# An antibody Fv against a DUF2442 protein, edit by edit

The starting design was an antibody Fv that sat on a DUF2442 domain-containing protein from Methylococcales, holding it through the heavy chain (HC) with little help from the light chain (LC).

Starting design: VH: EVQLVESGAEVKKPGASVKVSCKASGYDSNYPKLHWVRQAPGQRLEWMGWIKLYQGDTKYSQKFQDRVTITRDTSASTAYMELSSLRSEDTAIYYCARERRRSMSSRSLGGLNGLEYWGQGTLVTVSS VL: QSALTQPASVSGSPGQSITISCTGTSSDVGGYNYFSWFQQHPGKAPKLMLYDVSNRPSGVSSRFSGSKSGNTASLTISGLQAEDEADYYCSSDGGENTLVFGGGTKLTVL

Target: MSSSKLGKHISEVEVTGITEYGIWILIRGREYFLSYDKFPWFRGQPSEIVCHVREETPGHLYWPKLDVDSSLEIIEHPERFPLVSA

Folding the sequences together gives this model.
Amino acid sequence: MSSSKLGKHISEVEVTGITEYGIWILIRGREYFLSYDKFPWFRGQPSEIVCHVREETPGHLYWPKLDVDSSLEIIEHPERFPLVSA
Amino acid sequence: EVQLVESGAEVKKPGASVKVSCKASGYDSNYPKLHWVRQAPGQRLEWMGWIKLYQGDTKYSQKFQDRVTITRDTSASTAYMELSSLRSEDTAIYYCARERRRSMSSRSLGGLNGLEYWGQGTLVTVSS
Amino acid sequence: QSALTQPASVSGSPGQSITISCTGTSSDVGGYNYFSWFQQHPGKAPKLMLYDVSNRPSGVSSRFSGSKSGNTASLTISGLQAEDEADYYCSSDGGENTLVFGGGTKLTVL
């Protein structure tokens, strides 16, 4: 379906590493570490699900198989968006 | 901008089956859960089940699990609800509804989300 | 497992505030943030008024507010208007990602 030849995305996003403590993600040329403590949606998920991410508009991300969106603001400043206890 | 359009009204006899469709548009509709909710005349809303349009996973209400089947066609952005062995008490409006997309800004860790988008409803009348 | 109990009806005069309650068990209300309120006018599909107890979708008036205490969620409508006359339903997670609706409350504006 989509490829780099089709060029429809404004910028590239890619999960570059999955570790026991969190994931590494490249967004618009910068790399970020999303710890499982700050981003628990990724804890224990298969790599196929975690790596399936897309950028819908600049700085706005969506993980279809987790059904959750995020943004550069959230990723850069997770302290502004504290986790809500269930 | 998200729209859910359901198939037209149906009249069925007891013992038959009905299959209602729900086509989603507006943005990529294959990702959130899509629910089916019915409402008999003058009665409360009644949840029937949901499907994850992308993965195909389903969950059914215990009341309907023996008679309902929810499916999808991701290429058409369409979900289907089939209810079998119809009875007169199955006369109702059948709605499809889609959850809000979950956001890390709300920091909810999963589970259900609010049903923000609703179809117009499909009246199914079961009569002899 | 769970049932959500709402009053069958409530009424108020224009300009007043009214509260509609929705009571369940700790597994329905007290154990999860998921809790929604829907407004339904005759012949129309339900409209989401509040989600996650107190959050308003875009386009919903700030006159609608929500809260939760123990096993009871509350929808409060301030500055009551004629157009608020409708049926109101609460909903929650009934366990294992199932959905449960309350029986509905008819709001009459006198």
């Amino acid at each position: 379906m989509s490829s780099s030849k089709l060029g429809k995305h404004i910028s590239e996003v890619e999960v570059t590493g999955i570790t026991e403590y969190g994931i590494w993600i490249l967004i618009r040329g910068r790399e970020y570490f999303l710890s499982y403590d700050k981003f628990p949606w990724f804890r224990g998920q298969p790599s196929e699900i975690v790596c399936h991410v897309r950028e819908e508009t600049p700085g706005h991300l969506y993980w279809p198989k987790l059904d959750v969106d995020s943004s550069l603001e959230i990723i850069e400043h997770p302290e502004r968006f504290p986790l809500v206890s269930a | 901008e998200v729209q859910l359009v359901e198939s037209g009204a149906e009249v069925k006899k007891p013992g038959a089956s009905v299959k209602v469709s729900c086509k989603a548009s507006g943005y990529d509709s294959n990702y959130p859960k899509l629910h089916w909710v019915r409402q008999a005349p003058g009665q409360r809303l009644e949840w029937m089940g949901w499907i994850k349009l992308y993965q195909g996973d389903t969950k059914y209400s215990q009341k309907f699990q023996d008679r309902v089947t929810i499916t999808r066609d991701t290429s058409a952005s369409t979900a289907y609800m089939e209810l079998s062995s119809l009875r007169s008490e199955d006369t109702a409006i059948y709605y499809c509804a889609r959850e809000r997309r979950r956001s890390m800004s709300s920091r909810s860790l999963g589970g259900l989300n609010g049903l923000e988008y609703w179809g117009q409803g499909t009246l199914v009348t079961v009569s002899s | 497992q769970s049932a959500l109990t709402q009053p069958a009806s409530v009424s108020g005069s224009p300009g007043q505030s009214i509260t509609i309650s929705c009571t369940g068990t700790s597994s329905d209300v007290g154990g999860y943030n998921y809790f929604s309120w829907f407004q339904q006018h005759p012949g129309k599909a339900p409209k989401l008024m509040l989600y996650d107890v107190s959050n308003r979708p875009s386009g919903v008036s700030s006159r609608f507010s929500g809260s939760k205490s123990g096993n009871t969620a509350s929808l409060t409508i301030s500055g009551l208007q004629a157009e608020d006359e409708a049926d109101y339903y609460c909903s929650s997670d009934g366990g294992e990602n199932t959905l449960v609706f309350g029986g509905g409350t008819k709001l009459t504006v006198l």

All structures and binding outcomes here are computational estimates, and none was measured. Numbering is sequential along each chain. Antibody residues carry HC or LC, and residues without a prefix belong to the target.

CDR-H3 lay along the target strand containing V68 and D69. HC M104 sat in a largely hydrophobic pocket lined by F39, W41, F42, W63, V68, S70 and I74, while HC R101 formed a salt bridge with E56. In CDR-H1, HC D28 paired with R54, and CDR-H2 reached K65. Each variant was compared with the best design so far, called the parent sequence.

## The charged residues of CDR-H3 and CDR-H1

HC R101->Y / HC R102->P was predicted to weaken binding. The variant had no reliable pose, so only the old contacts offer clues. Tyrosine could not replace the salt bridge from HC R101 to E56, and proline, which lacks a backbone NH, may have disturbed the main-chain pairing of HC R102 with the target strand.

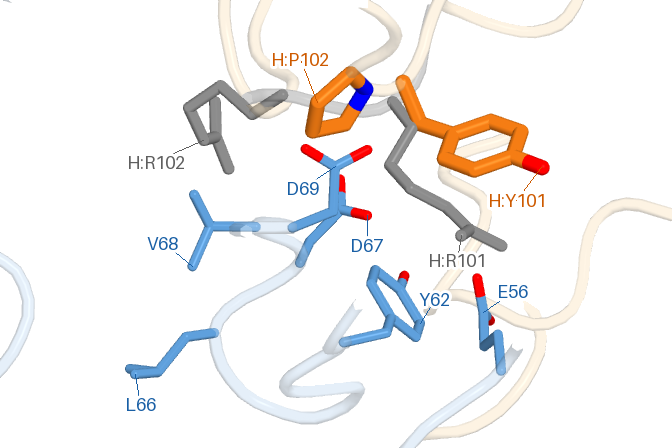
HC R101->Y / HC R102->P laid onto the parent pose near E56, Y62 and D69, with old side chains gray, new ones orange and target residues blue. Throughout, dashed lines are the polar contacts of just the one model drawn; the text follows the consensus of the predictions, so the two can differ.

The calculation also disfavored HC R107->W / LC N33->L. HC R107 had rested against V84, whereas LC N33 had no consistent partner. A rigid indole may have fitted less well than flexible arginine, but the variant could not be placed with confidence.

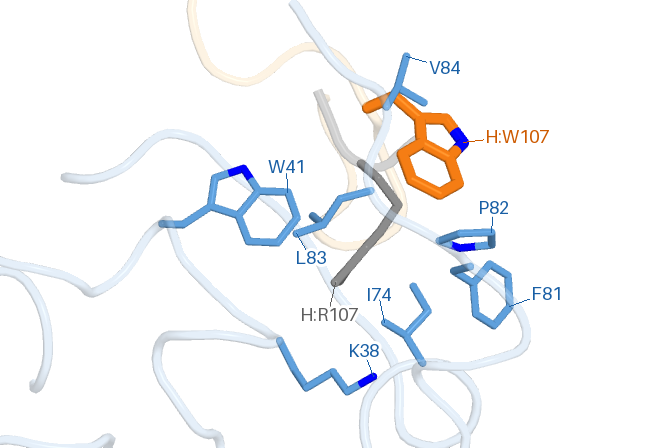
HC R107->W laid onto the parent pose beside W41, F81 and V84.

HC D28->M was predicted to strengthen binding and became the parent sequence. The salt bridge to R54 disappeared, and methionine found no lasting contact in its place. Nearby, HC N30 replaced HC Y31 against Y62. These contacts do not readily explain the gain, but the salt bridge was evidently dispensable in the model.

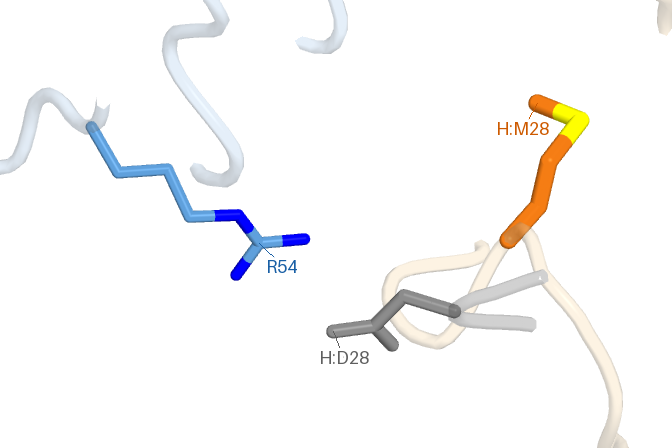
HC D28->M beside target R54.

## CDR-H3 and the surface around W41

HC S105->D / HC S108->I was predicted to bind much more weakly, and gave no dependable pose. HC S105 had touched I74 and F81, and HC S108 had made a backbone hydrogen bond to W41. Placing a carboxylate against hydrophobic side chains was plausibly costly, though the branched isoleucine may also have strained the loop.

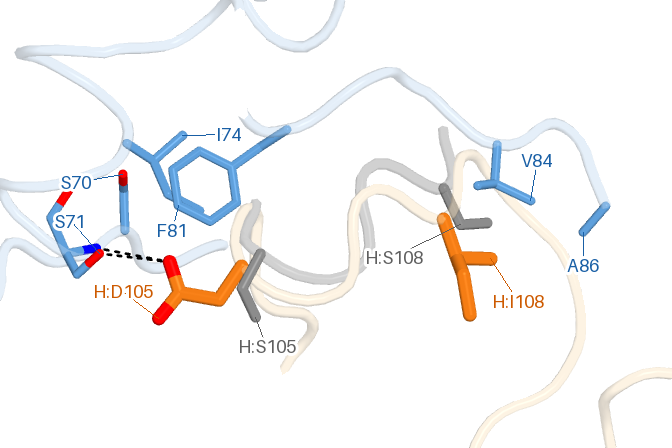
HC S105->D / HC S108->I with target I74, F81 and V84.

HC R102->Q / HC L109->P was favored by the calculation, and both edits were carried forward. Glutamine kept the backbone hydrogen bonds to D67 and D69 and traded packing on V68 for a hydrogen bond to W41. Proline lay against P40 and W41 as leucine had, perhaps stiffening the loop. The pose also shifted, bringing HC Y27 onto P64 and HC Y31 onto W41 and L66. Neither edit can be credited alone.

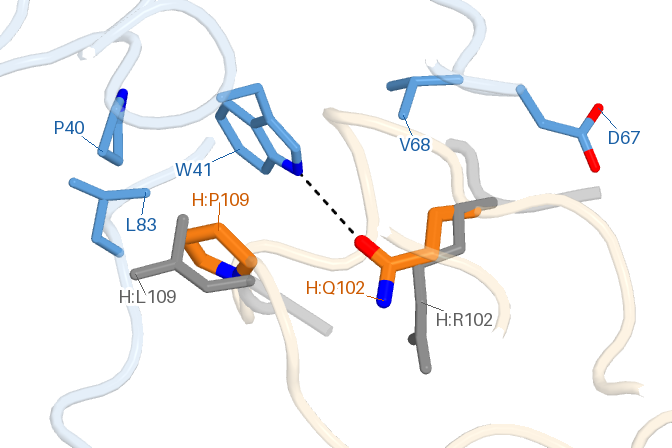
HC R102->Q / HC L109->P among target P40, W41, D67 and V68.

Restoring two original residues, HC M28->D / HC Q102->R, was predicted to weaken binding. Aspartate regained the R54 salt bridge but also sat near the negatively charged E56, which may have offset the attraction. Arginine exchanged the W41 hydrogen bond for contact with V68, and HC Y31 moved from W41 and L66 to P64 and K65 as the pose changed.

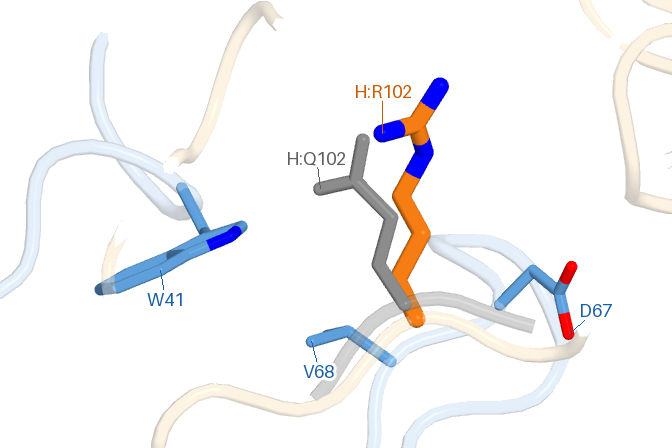
HC Q102->R next to target W41, D67 and V68.

HC R98->H / HC P109->S was strongly disfavored, with no trustworthy pose. In the parent, HC R98 formed a salt bridge with D67, which a shorter, mostly neutral histidine would struggle to keep. Serine would also offer P40 and W41 less nonpolar surface than either proline or leucine.

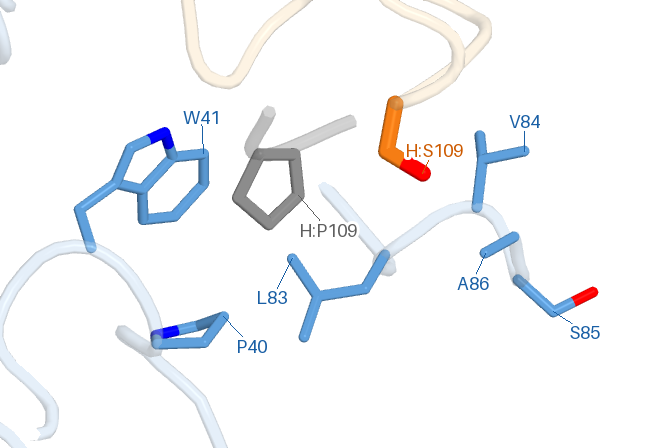
HC P109->S laid onto the parent pose near P40, W41 and L83.

## CDR-H1 and the target strand

A large loss of binding was predicted for HC Y31->V / HC P32->Y / HC Q102->Y. HC Y31 had hydrogen-bonded to the W41 backbone and leaned on W41, L66 and V68, while HC P32 touched D67 and HC Q102 paired with the strand. No convincing pose emerged. Valine may have been too short, or the new tyrosines too bulky.

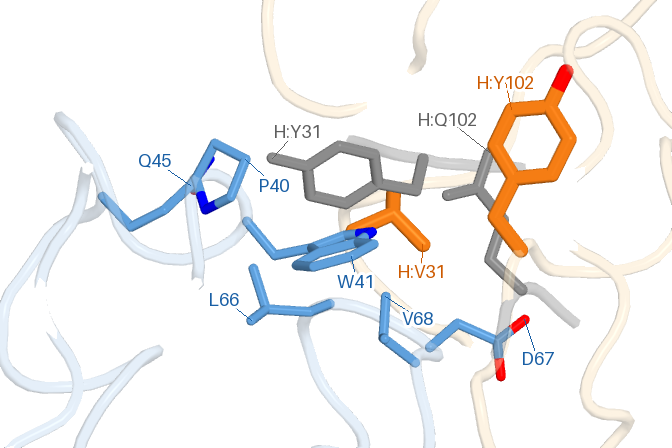
HC Y31->V / HC Q102->Y laid onto the parent pose around W41, L66 and V68.

HC N30->K / HC Q102->R was predicted to bind far more weakly. HC N30 had hydrogen-bonded to Q45, and lysine found no stable partner. Arginine kept the backbone pairing but lost the bond to W41, and HC Y31 left W41 as the pose shifted. The lost hydrogen bonds may both have contributed.

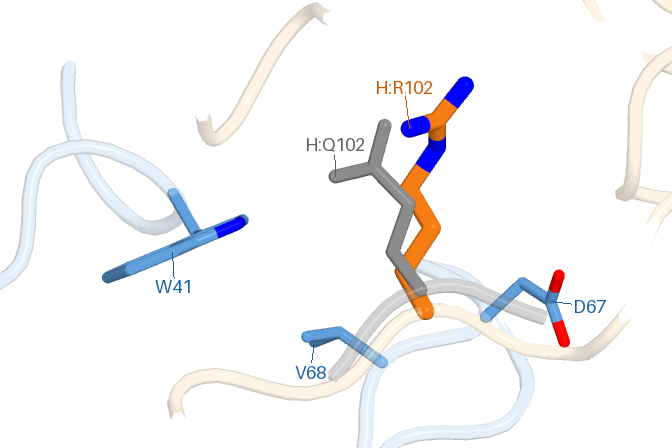
HC Q102->R with target W41, D67 and V68.

The calculation disfavored HC Q102->R / LC E96->N. Neither residue at LC position 96 made steady contact with the target, while arginine again gave up the W41 hydrogen bond to lie against V68. That made the heavy-chain edit the likelier cause.

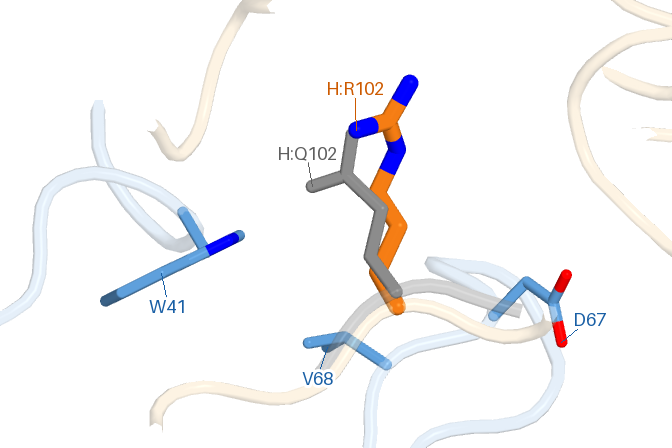
Target W41, D67 and V68 around HC Q102->R.

## The F81 patch

HC S105->A / LC E96->N left predicted binding about unchanged, so the parent sequence stayed. Alanine kept the contact with F81 but lost I74. Meanwhile HC R107 gained packing on W41 and hydrogen bonds to the backbones of K38 and F81, a reminder that added contacts need not improve a prediction.

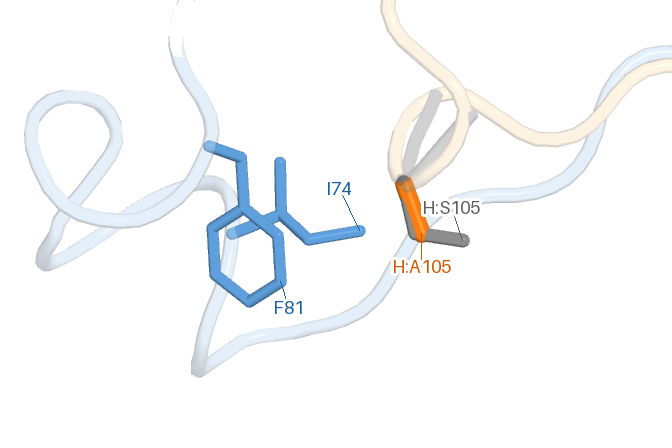
HC S105->A beside target I74 and F81.

HC P32->G / HC S105->A was predicted to bind more tightly and became the parent sequence. Alanine again touched only F81, and glycine merely grazed D67, where proline had packed. CDR-H1 rearranged: HC Y27 and HC M28 settled on Y62, and HC Y31 left W41 and L66 for P64. Since the previous alanine variant had brought no gain, glycine's flexibility is a plausible explanation, though it was not tested alone.

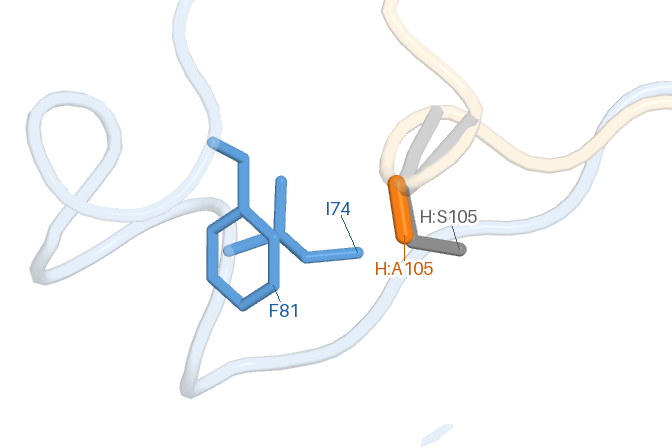
Target I74 and F81 next to HC S105->A.

HC Q102->R / HC A105->S was disfavored. Serine recovered the I74 contact, and arginine made the same contacts as glutamine, which in this parent no longer hydrogen-bonded to W41. The contacts do not explain the loss, and they suggest that the W41 bond was not the whole story at HC position 102.

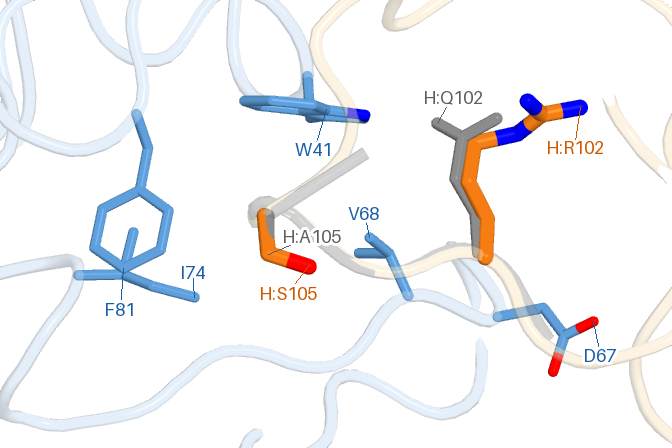
HC Q102->R / HC A105->S with target D67, V68, I74 and F81.

## The light-chain edge and the heavy-chain loops

HC N30->T / HC L34->I / LC N33->R made no appreciable difference to predicted binding and was not kept. Both heavy-chain positions lacked steady target contacts before and after, and the light-chain edit removed only a glancing contact with V84. HC Y27 moved from Y62 to E56, and HC M28 gained R54 and P64.

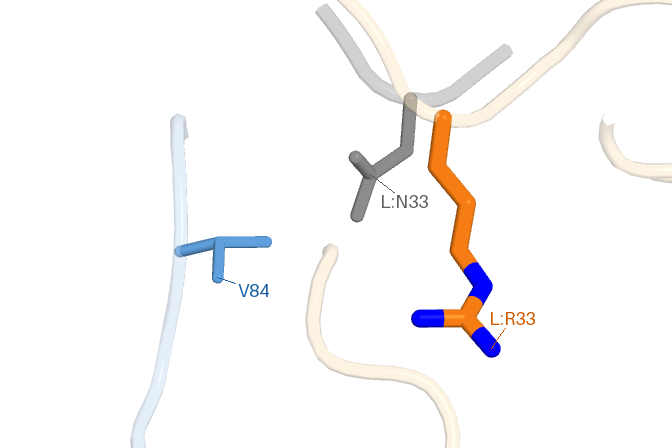
LC N33->R near target V84.

On its own, LC N33->R was also about neutral in the calculation, leaving the parent sequence in place. Arginine brushed S85 and A86 instead of V84. HC R107 lost its backbone pairing with V84 and HC P109 lost L83, suggesting that this edge tolerated some rearrangement.

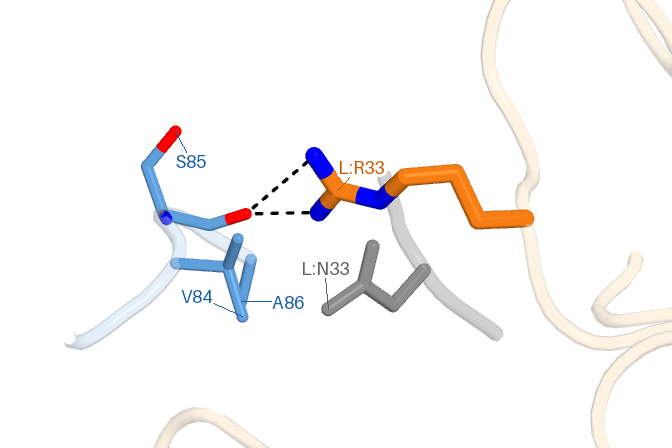
LC N33->R alongside target V84, S85 and A86.

HC L34->I / HC Q102->G / LC N33->R was predicted to strengthen binding, and all three edits were kept. Glycine gave up packing on V68 but retained the backbone bonds to D67 and D69, while HC I34 and LC R33 had no regular target partners. HC Y27 again moved to E56, and HC M28 reached R54 and P64. Because the other two edits had appeared in a neutral variant, glycine was the likeliest contributor, perhaps letting the backbone pair with less crowding.

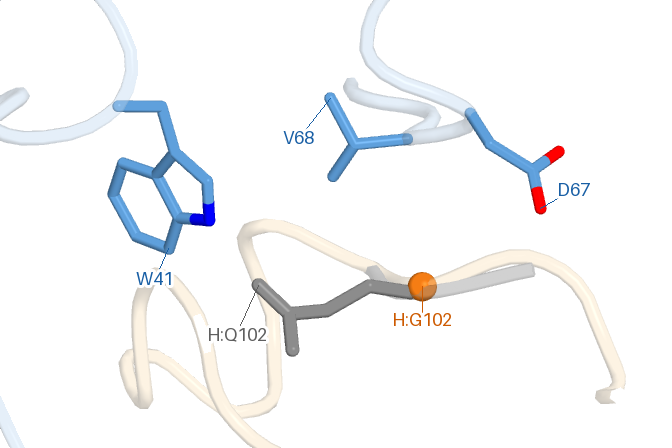
HC Q102->G beside target W41, D67 and V68.

## The whole interface

That last variant was the best overall, and was predicted to bind far more tightly than the starting design. It carried HC D28->M / HC P32->G / HC L34->I / HC R102->G / HC S105->A / HC L109->P / LC N33->R, and its interface was modelled with confidence.

Final design: VH: EVQLVESGAEVKKPGASVKVSCKASGYMSNYGKIHWVRQAPGQRLEWMGWIKLYQGDTKYSQKFQDRVTITRDTSASTAYMELSSLRSEDTAIYYCARERRGSMASRSPGGLNGLEYWGQGTLVTVSS VL: QSALTQPASVSGSPGQSITISCTGTSSDVGGYRYFSWFQQHPGKAPKLMLYDVSNRPSGVSSRFSGSKSGNTASLTISGLQAEDEADYYCSSDGGENTLVFGGGTKLTVL

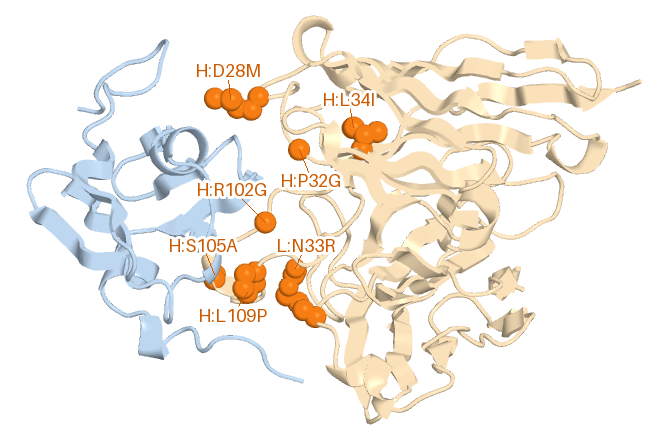
The final complex, with the target pale blue, the antibody pale orange and side chains that differ from the start as orange spheres.

For this target, the predictions favor a CDR-H3 that pairs its backbone with D67 and D69 and places a hydrophobic side chain, HC M104, in the aromatic pocket, although that residue was never varied. HC R98 and HC R101 supply positive charge for D67, E56 and D69, and HC R107 reaches K38, W41 and the stretch from F81 to V84. The favored designs had glycine or glutamine at HC 102, a small uncharged residue at HC 105, and proline at HC 109 against P40 and W41. In CDR-H1, the calculation preferred methionine to aspartate at HC 28, with the flanking tyrosines retained and glycine at HC 32.

The predictions argue against replacing the arginines at HC 98, 101 and 107, against arginine, tyrosine or proline at HC 102, and against aspartate at HC 105 or serine at HC 109. Those warnings all come from combined edits, and the one against arginine at HC 102 recurred most often.